# Tuning a nanobody against a VapC family toxin

The target was a type II toxin-antitoxin system VapC family toxin from a Candidatus Pacearchaeota archaeon.

Target sequence: MEDSVCLDTDILIDLLRNKQEVVKWINENQEKVTLATTIINVFELYCGIYNYEFPEKKIEAVEELLSTLIILDLSLDIVQNASKEYGKLRKEGQLIGNEDLLIGATAFSAGFVLKTNNKKHFERIKGLKLI

Starting nanobody, numbered sequentially rather than by an antibody scheme: QVQLVESGGGLVQPGGSLRLSCVDSRSLEGAAQMNWYRQAPGKERELVAALLVINIKKYADSVKGRFTISRDNAKNTVYLQMRDLKPEDTAVYYCNLFYFDEDEDEPWGQGTQVTVSS

Folding the sequences together gives this model.
């Protein structure tokens, strides 16, 4: 088992929905591994929540979840590395979404494996480990 | 139509124990937060215990160490195990669930009476 795991947005949403498979995984691993998400994943969560008429309780649930995680920040070095990867993937005809690229670059830079249900896009980022 | 049913209350002596149950007609899957509140006569309803995302548990200071919240997903049941009961725990106890994808608050159930008297 990897020691440092970054949770993608879809995994965070599964936890907020109390999906048994994902909650079980967290409960079995949270004492063994360092759990994180990226600031870009946080942005995506809040974007989804502000589509609701009454987001206040959803915001509280997100805050409780985030309080248990390290939040990996974006930096100039991460942005520059993500931009190099963008250029490489563009030349290869393999572009992925900008948010996914930034998420992947942030997790990679911090030495985290990425837990996601969207492995097809993230596998295009060379060197990023997925689970 | 009642969606939540609380049960397990009763009359108990100080120092006694009770286990409250809350059964919802819906699956607990999807519930981001599961709460127990209580309301004593003439007082406001107050949060006693909460089961939050990834099984984080929170308790009011007055019950910490004495009450334990838990759930059984197979039975769609939330429990409040109360130990070392005191007269000040006398109240009607209510459960309340928050489902992440829903925009409206859940209506309150009838509650279950807990009375602690010597």
């Amino acid at each position: 088992m990897e020691d440092s795991v970054c949770l993608d947005t879809d995994i965070l949403i599964d936890l907020l929905r109390n999906k048994q498979e994902v909650v079980k995984w967290i409960n079995e691993n949270q004492e063994k591994v360092t759990l994180a998400t990226t600031i870009i994943n946080v942005f995506e969560l809040y974007c989804g929540i502000y589509n609701y008429e009454f987001p206040e309780k959803k915001i509280e649930a997100v805050e409780e979840l985030l309080s248990t995680l390290i939040i990996l920040d974006l930096s100039l070095d991460i942005v520059q590395n993500a931009s190099k990867e963008y250029g490489k993937l563009r030349k290869e005809g393999q572009l992925i979404g900008n948010e996914d690229l930034l998420i992947g670059a942030t997790a990679f830079s911090a030495g985290f494996v990425l837990k996601t249900n969207n492995k097809k896009h993230f596998e295009r980022i060379k060197g990023l480990k997925l689970i | 139509q009642v969606q939540l049913v609380e049960s397990g209350g009763g009359l108990v002596q100080p120092g006694g124990s009770l286990r409250l149950s809350c059964v919802d007609s819906r699956s607990l899957e999807g519930a981001a937060q599961m709460n127990w509140y209580r309301q004593a006569p003439g007082k406001e309803r107050e949060l006693v215990a909460a089961l939050l995302v990834i099984n984080i548990k929170k308790y009011a200071d007055s019950v910490k160490g004495r009450f334990t919240i838990s759930r059984d997903n197979a039975k769609n049941t939330v429990y409040l195990q109360m130990r070392d009961l005191k007269p000040e725990d006398t109240a009607v106890y209510y459960c309340n669930l928050f489902y992440f994808d829903e925009d409206e608050d859940e209506p309150w159930g009838q509650g279950t009476q807990v009375t602690v008297s010597s």

Every structure and binding outcome here is a computer prediction, not a measurement.

## Step 1: I56A + D101V

The I56A + D101V variant was predicted to bind far more weakly than its parent, the starting design. In CDR2, I56 had rested against target T68, and in CDR3, D101 had formed a salt bridge with target R17. Alanine has less reach and valine has no charge, so either could have hurt. No reliable pose emerged, and the parent stayed.

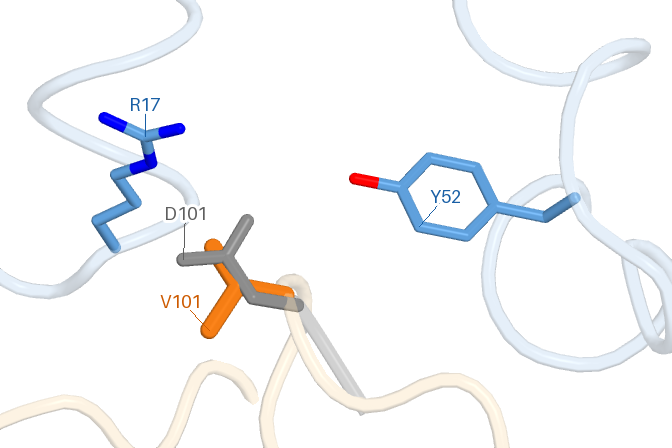
D101V near target R17 and Y52, with the old side chain gray, the new one orange and target residues blue. The close-ups each come from a single predicted structure, whose polar contacts are dashed; a bond that most other predictions lack is treated as absent in the text.

## Step 2: A31V + I56R

With A31V + I56R, modelled binding moved up. V31 in CDR1 only grazed the target, like the alanine before it. R56 kept the packing on target T68 and added a salt bridge to target E64, while the binder's K58 lost its own. Arginine can pack with its stem and pair with its tip, which may explain the gain. Both mutations were kept.

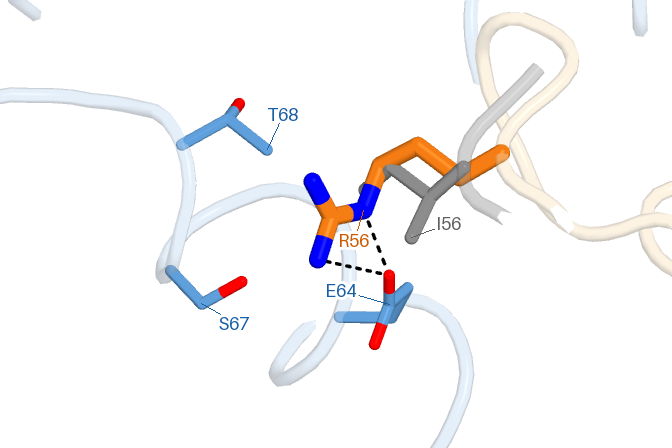
I56R beside target E64, S67 and T68.

## Step 3: R56S + F98Q + D101M

For R56S + F98Q + D101M, the prediction was a large loss, with no trustworthy pose. The mutations removed the charges paired with target E64 and R17, plus the CDR3 ring lying against target K57 and K58. Any of these could have mattered, and none was kept.

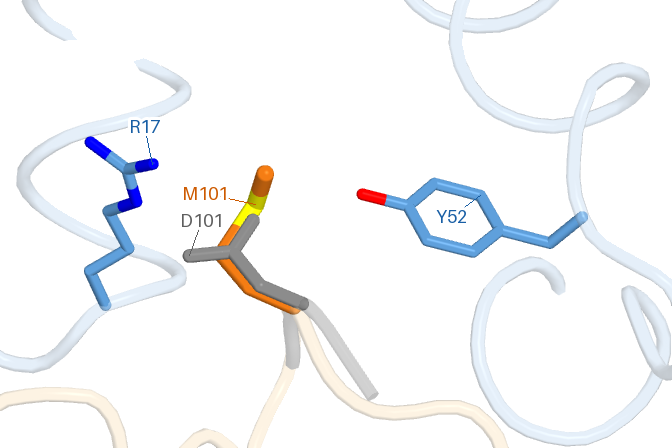
D101M near target R17 and Y52.

## Step 4: G30L + I54V + D103Q

G30L + I54V + D103Q pushed predicted binding sharply down and was dropped. G30 had made a backbone hydrogen bond with target R17, I54 had packed against target L15, I26 and T68, and D103 had hydrogen-bonded to the backbone of target E53 and F54. Leucine may have crowded the first site, or valine underfilled the second, but the pose was too uncertain to tell.

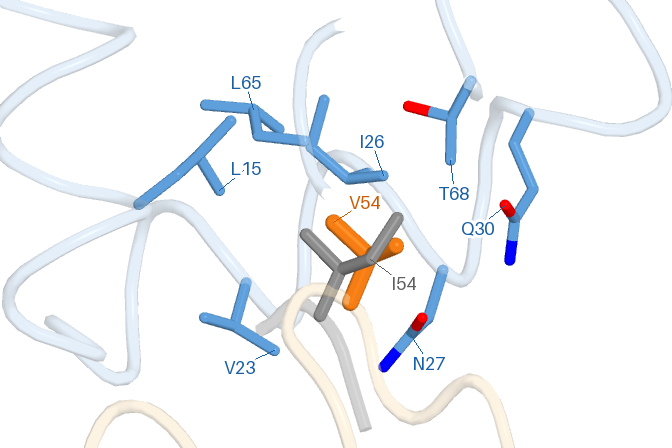
I54V among target residues including L15, I26 and T68.

## Step 5: L52R + D103A

The L52R + D103A variant roughly kept the parent's predicted strength. In CDR2, L52 had only packed on target E64, whereas R52 also formed salt bridges with target E60 and E64. However, R56 lost its bridge, and A103 gave up the aspartate's hydrogen bonds. Gains and losses may have cancelled, and the parent stayed.

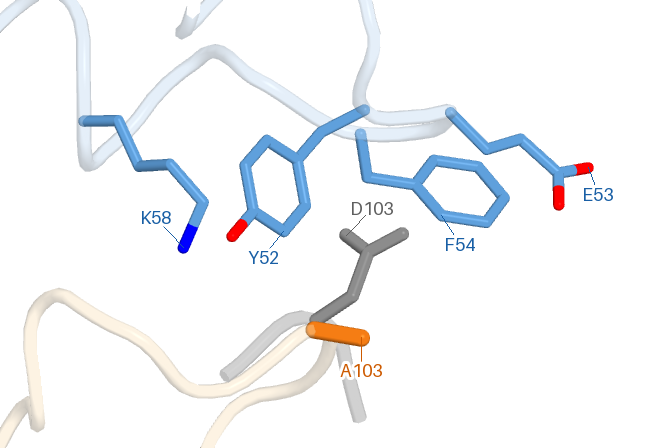
D103A near target Y52, E53, F54 and K58.

## Step 6: A32T + F100W

According to the model, A32T + F100W moved binding upward. In CDR1, A32 had only brushed the target, but T32 packed on target L16 and hydrogen-bonded to its backbone. In CDR3, W100 kept the phenylalanine's contacts with target L16, I49, K58 and V62, trading A61 for R17. A new hydrogen bond and a broader ring on a greasy patch could both have helped. This became the parent.

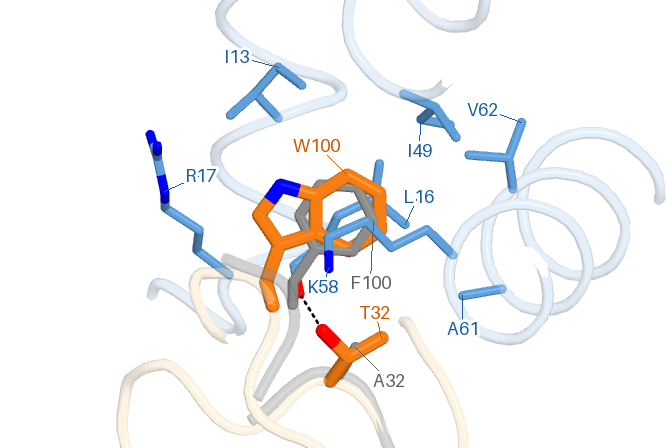
F100W and A32T with target residues including L16, R17, I49 and V62.

## Step 7: V53I + W100Y

The computed result for V53I + W100Y was a loss against the parent. I53 added contact with target L16, but its neighbor I54 came off target T68. Y100 lost the tryptophan's packing on target R17, I49 and V62, suggesting that a smaller ring with a hydroxyl suited this patch less well. Neither mutation was kept.

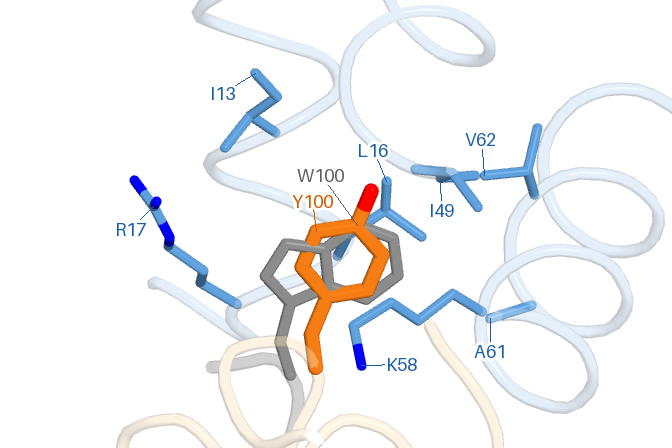
W100Y near target L16, I49, K58 and V62.

## Step 8: L52P + I54M + D101E

L52P + I54M + D101E sent predicted binding downward. P52 still packed on target E64, M54 exchanged target L15 for L65, and E101 kept the bridge to target R17 while adding a hydrogen bond to target Y52. These contacts don't explain the drop, though proline may have strained CDR2. The parent stayed.

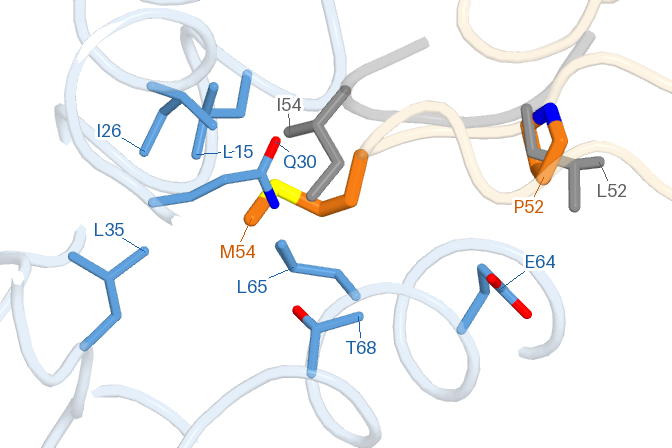
I54M and L52P with target residues including L15, I26, E64 and L65.

## Step 9: L28A + M34S + L52K

The L28A + M34S + L52K variant gained predicted strength over the parent. K52 kept the leucine's packing on target E64 and added a salt bridge, and this time R56 held its bridge too. The two CDR1 mutations shrank side chains that had only skimmed target N18, and framework N73 gained a hydrogen bond to that residue. The extra charge pair is a plausible cause, though it was not tested alone. All three were carried forward.

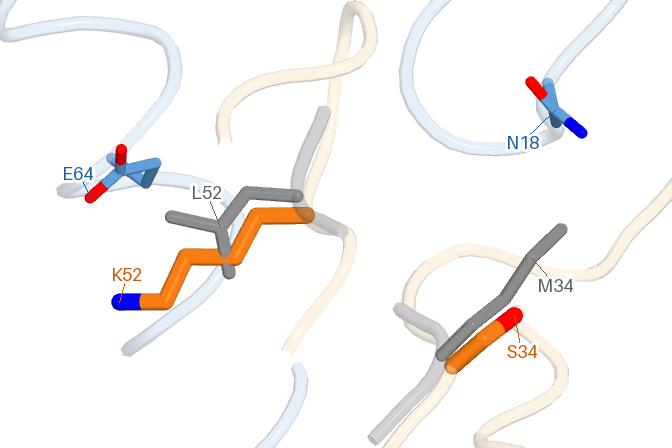
L52K and M34S with target E64 and N18.

## Step 10: E29I + G30F + T32V

After E29I + G30F + T32V, modelled binding fell steeply. I29 lost the glutamate's contact with target K19, and F30 packed on target R17 without the glycine's backbone hydrogen bond. V32, lacking threonine's hydroxyl, lost the bond to target L16. Hydrophobic side chains seemed a poor substitute for CDR1's polar contacts, and they were discarded.

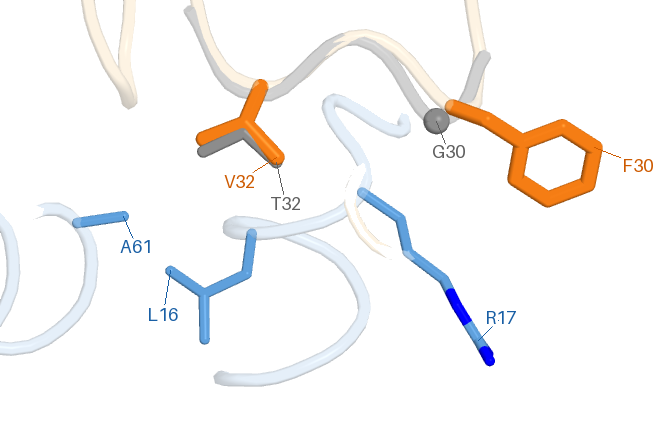
T32V and G30F near target L16, R17 and A61.

## Step 11: A28G + D103G + D105N

For A28G + D103G + D105N, the prediction was near parity with the parent. Position 28 remained marginal. G103 let go of target Y52, E53 and F54, and N105 lost the salt bridge to target K57, but the binder's E104 took over that pairing. This handover, and removing an acid from beside target E53, may have offset the losses. The parent stayed.

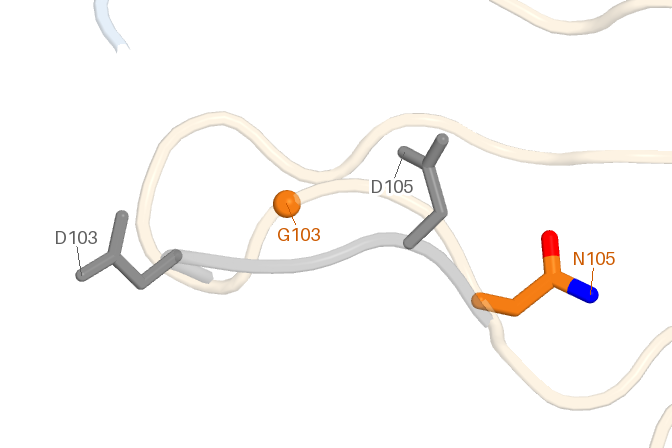
D103G and D105N, with the old binder laid onto the new pose and no target residue close enough to draw.

## Step 12: F98L + E102N

F98L + E102N lowered predicted binding and was not kept. L98 still packed on target K57 but, unlike phenylalanine, missed target K58. N102 preserved the backbone hydrogen bond to target K58 while removing a negative charge near those lysines. Either less packing or weaker attraction could have been responsible.

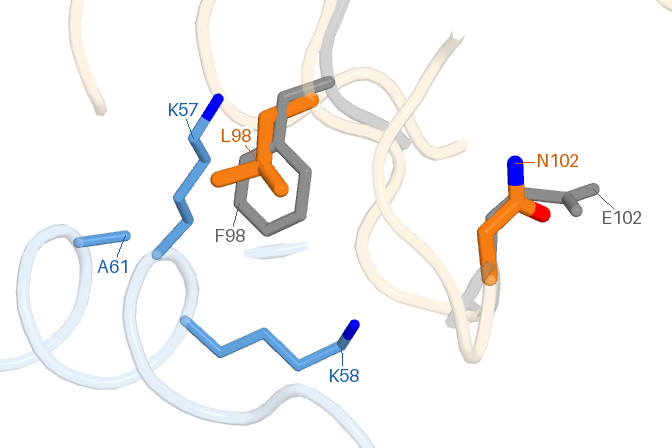
F98L and E102N near target K57, K58 and A61.

## Step 13: I54F + R56L

The I54F + R56L variant lost a great deal of predicted strength. The binder's F54 kept the isoleucine's contacts and added target L35, L65 and L69. L56, however, lost the bridge to target E64 and hardly reached T68. The extra packing apparently could not replace the arginine, or the ring itself fitted poorly. The parent stayed.

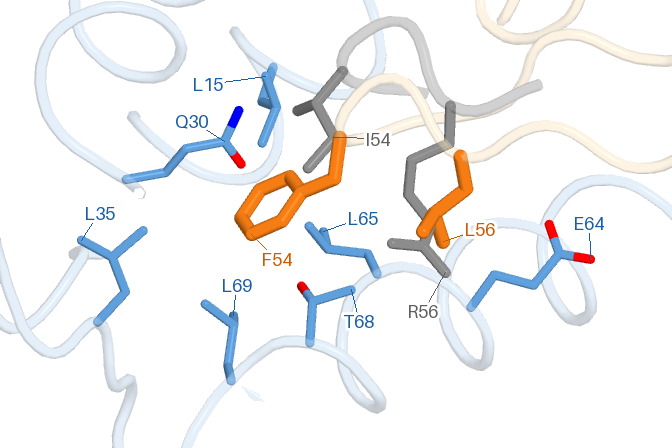
I54F and R56L with target residues including L15, L35, E64 and T68.

## Step 14: F98L + D103E

With F98L + D103E, modelled binding stayed about level. L98 again missed target K58, while E103 reproduced the aspartate's contacts. D105 lost its bridge to target K57, and E104 packed there instead. Leucine's tolerance here points toward E102N as the problem in step 12, unless D103E masked a cost. Neither mutation was kept.

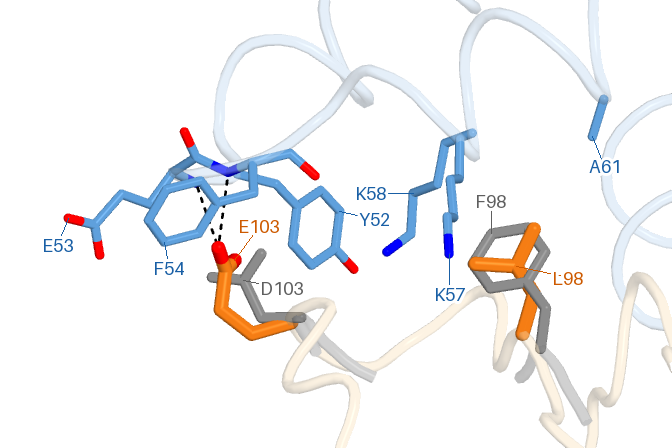
D103E and F98L with target residues including Y52, E53, F54 and K57.

## Step 15: N55G + F98W

The computed result for N55G + F98W was roughly a tie, so the parent stayed. N55 in CDR2 had only glanced off target V23 and N27, leaving glycine little to lose. W98 stayed on target K57 and swapped K58 for E60, suggesting that this site accepts more than one ring.

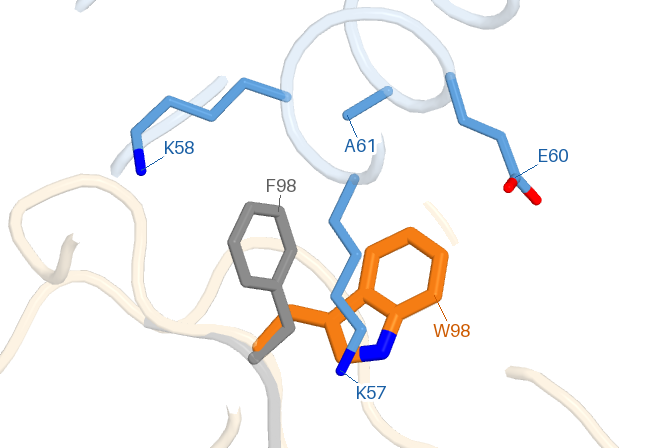
F98W near target K57, K58, E60 and A61.

## Step 16: V53Y + R56N + W100F

V53Y + R56N + W100F drove predicted binding far down and was dropped. Y53 gained hydrogen bonds to the backbone of target A61 and L65, but I54 lost target L15 and T68, perhaps displaced by the ring. N56 reduced the salt bridge with target E64 to a hydrogen bond, and F100 lost contact with target R17. Several interface positions changed together, so the blame cannot be assigned.

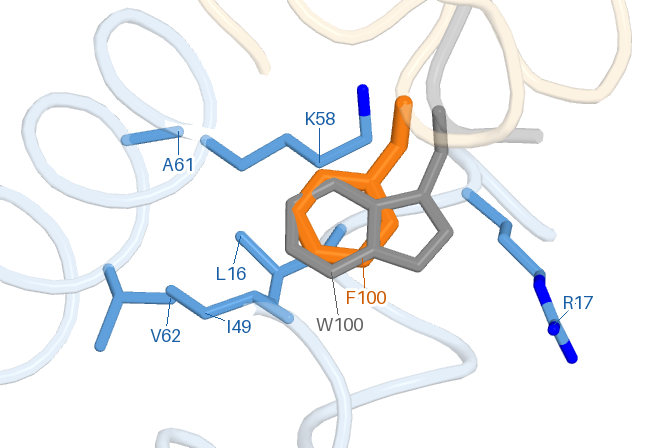
W100F among target residues including L16, R17, I49 and V62.

## What this target wants from a binder

The best design came from step 9 and carried L28A + A31V + A32T + M34S + L52K + I56R + F100W. It had a confidently modelled interface and was predicted to bind far better than the start.

Final sequence: QVQLVESGGGLVQPGGSLRLSCVDSRSAEGVTQSNWYRQAPGKERELVAALKVINRKKYADSVKGRFTISRDNAKNTVYLQMRDLKPEDTAVYYCNLFYWDEDEDEPWGQGTQVTVSS

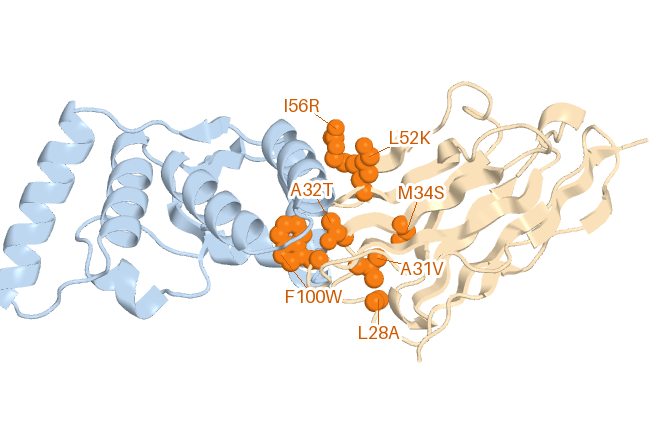
The final complex, with the target pale blue, the binder pale orange and side chains that differ from the start as orange spheres.

Because mutations always came in groups, the preferences at single positions are inferences. The predictions favor a hydrophobic center, with binder W100 against target L16, I49 and V62, V53 against target L16 and L65, and I54 against target L15, I26 and T68. Every variant that replaced W100, V53 or I54 fared worse.

Around that center, they favor complementary charge: K52 and R56 for target E64, D101 for target R17, and an acidic CDR3 near target K57 and K58. In CDR1, they favor G30 and T32, which hydrogen-bond to the backbone of target R17 and L16. Positions 28, 55, 103 and 105 look more forgiving, and position 98 tolerated leucine or tryptophan.

The changes to avoid are those that accompanied large predicted losses, especially removing the charge of R56 or D101, putting bulk at position 30, and adding aromatic rings at 53 or 54.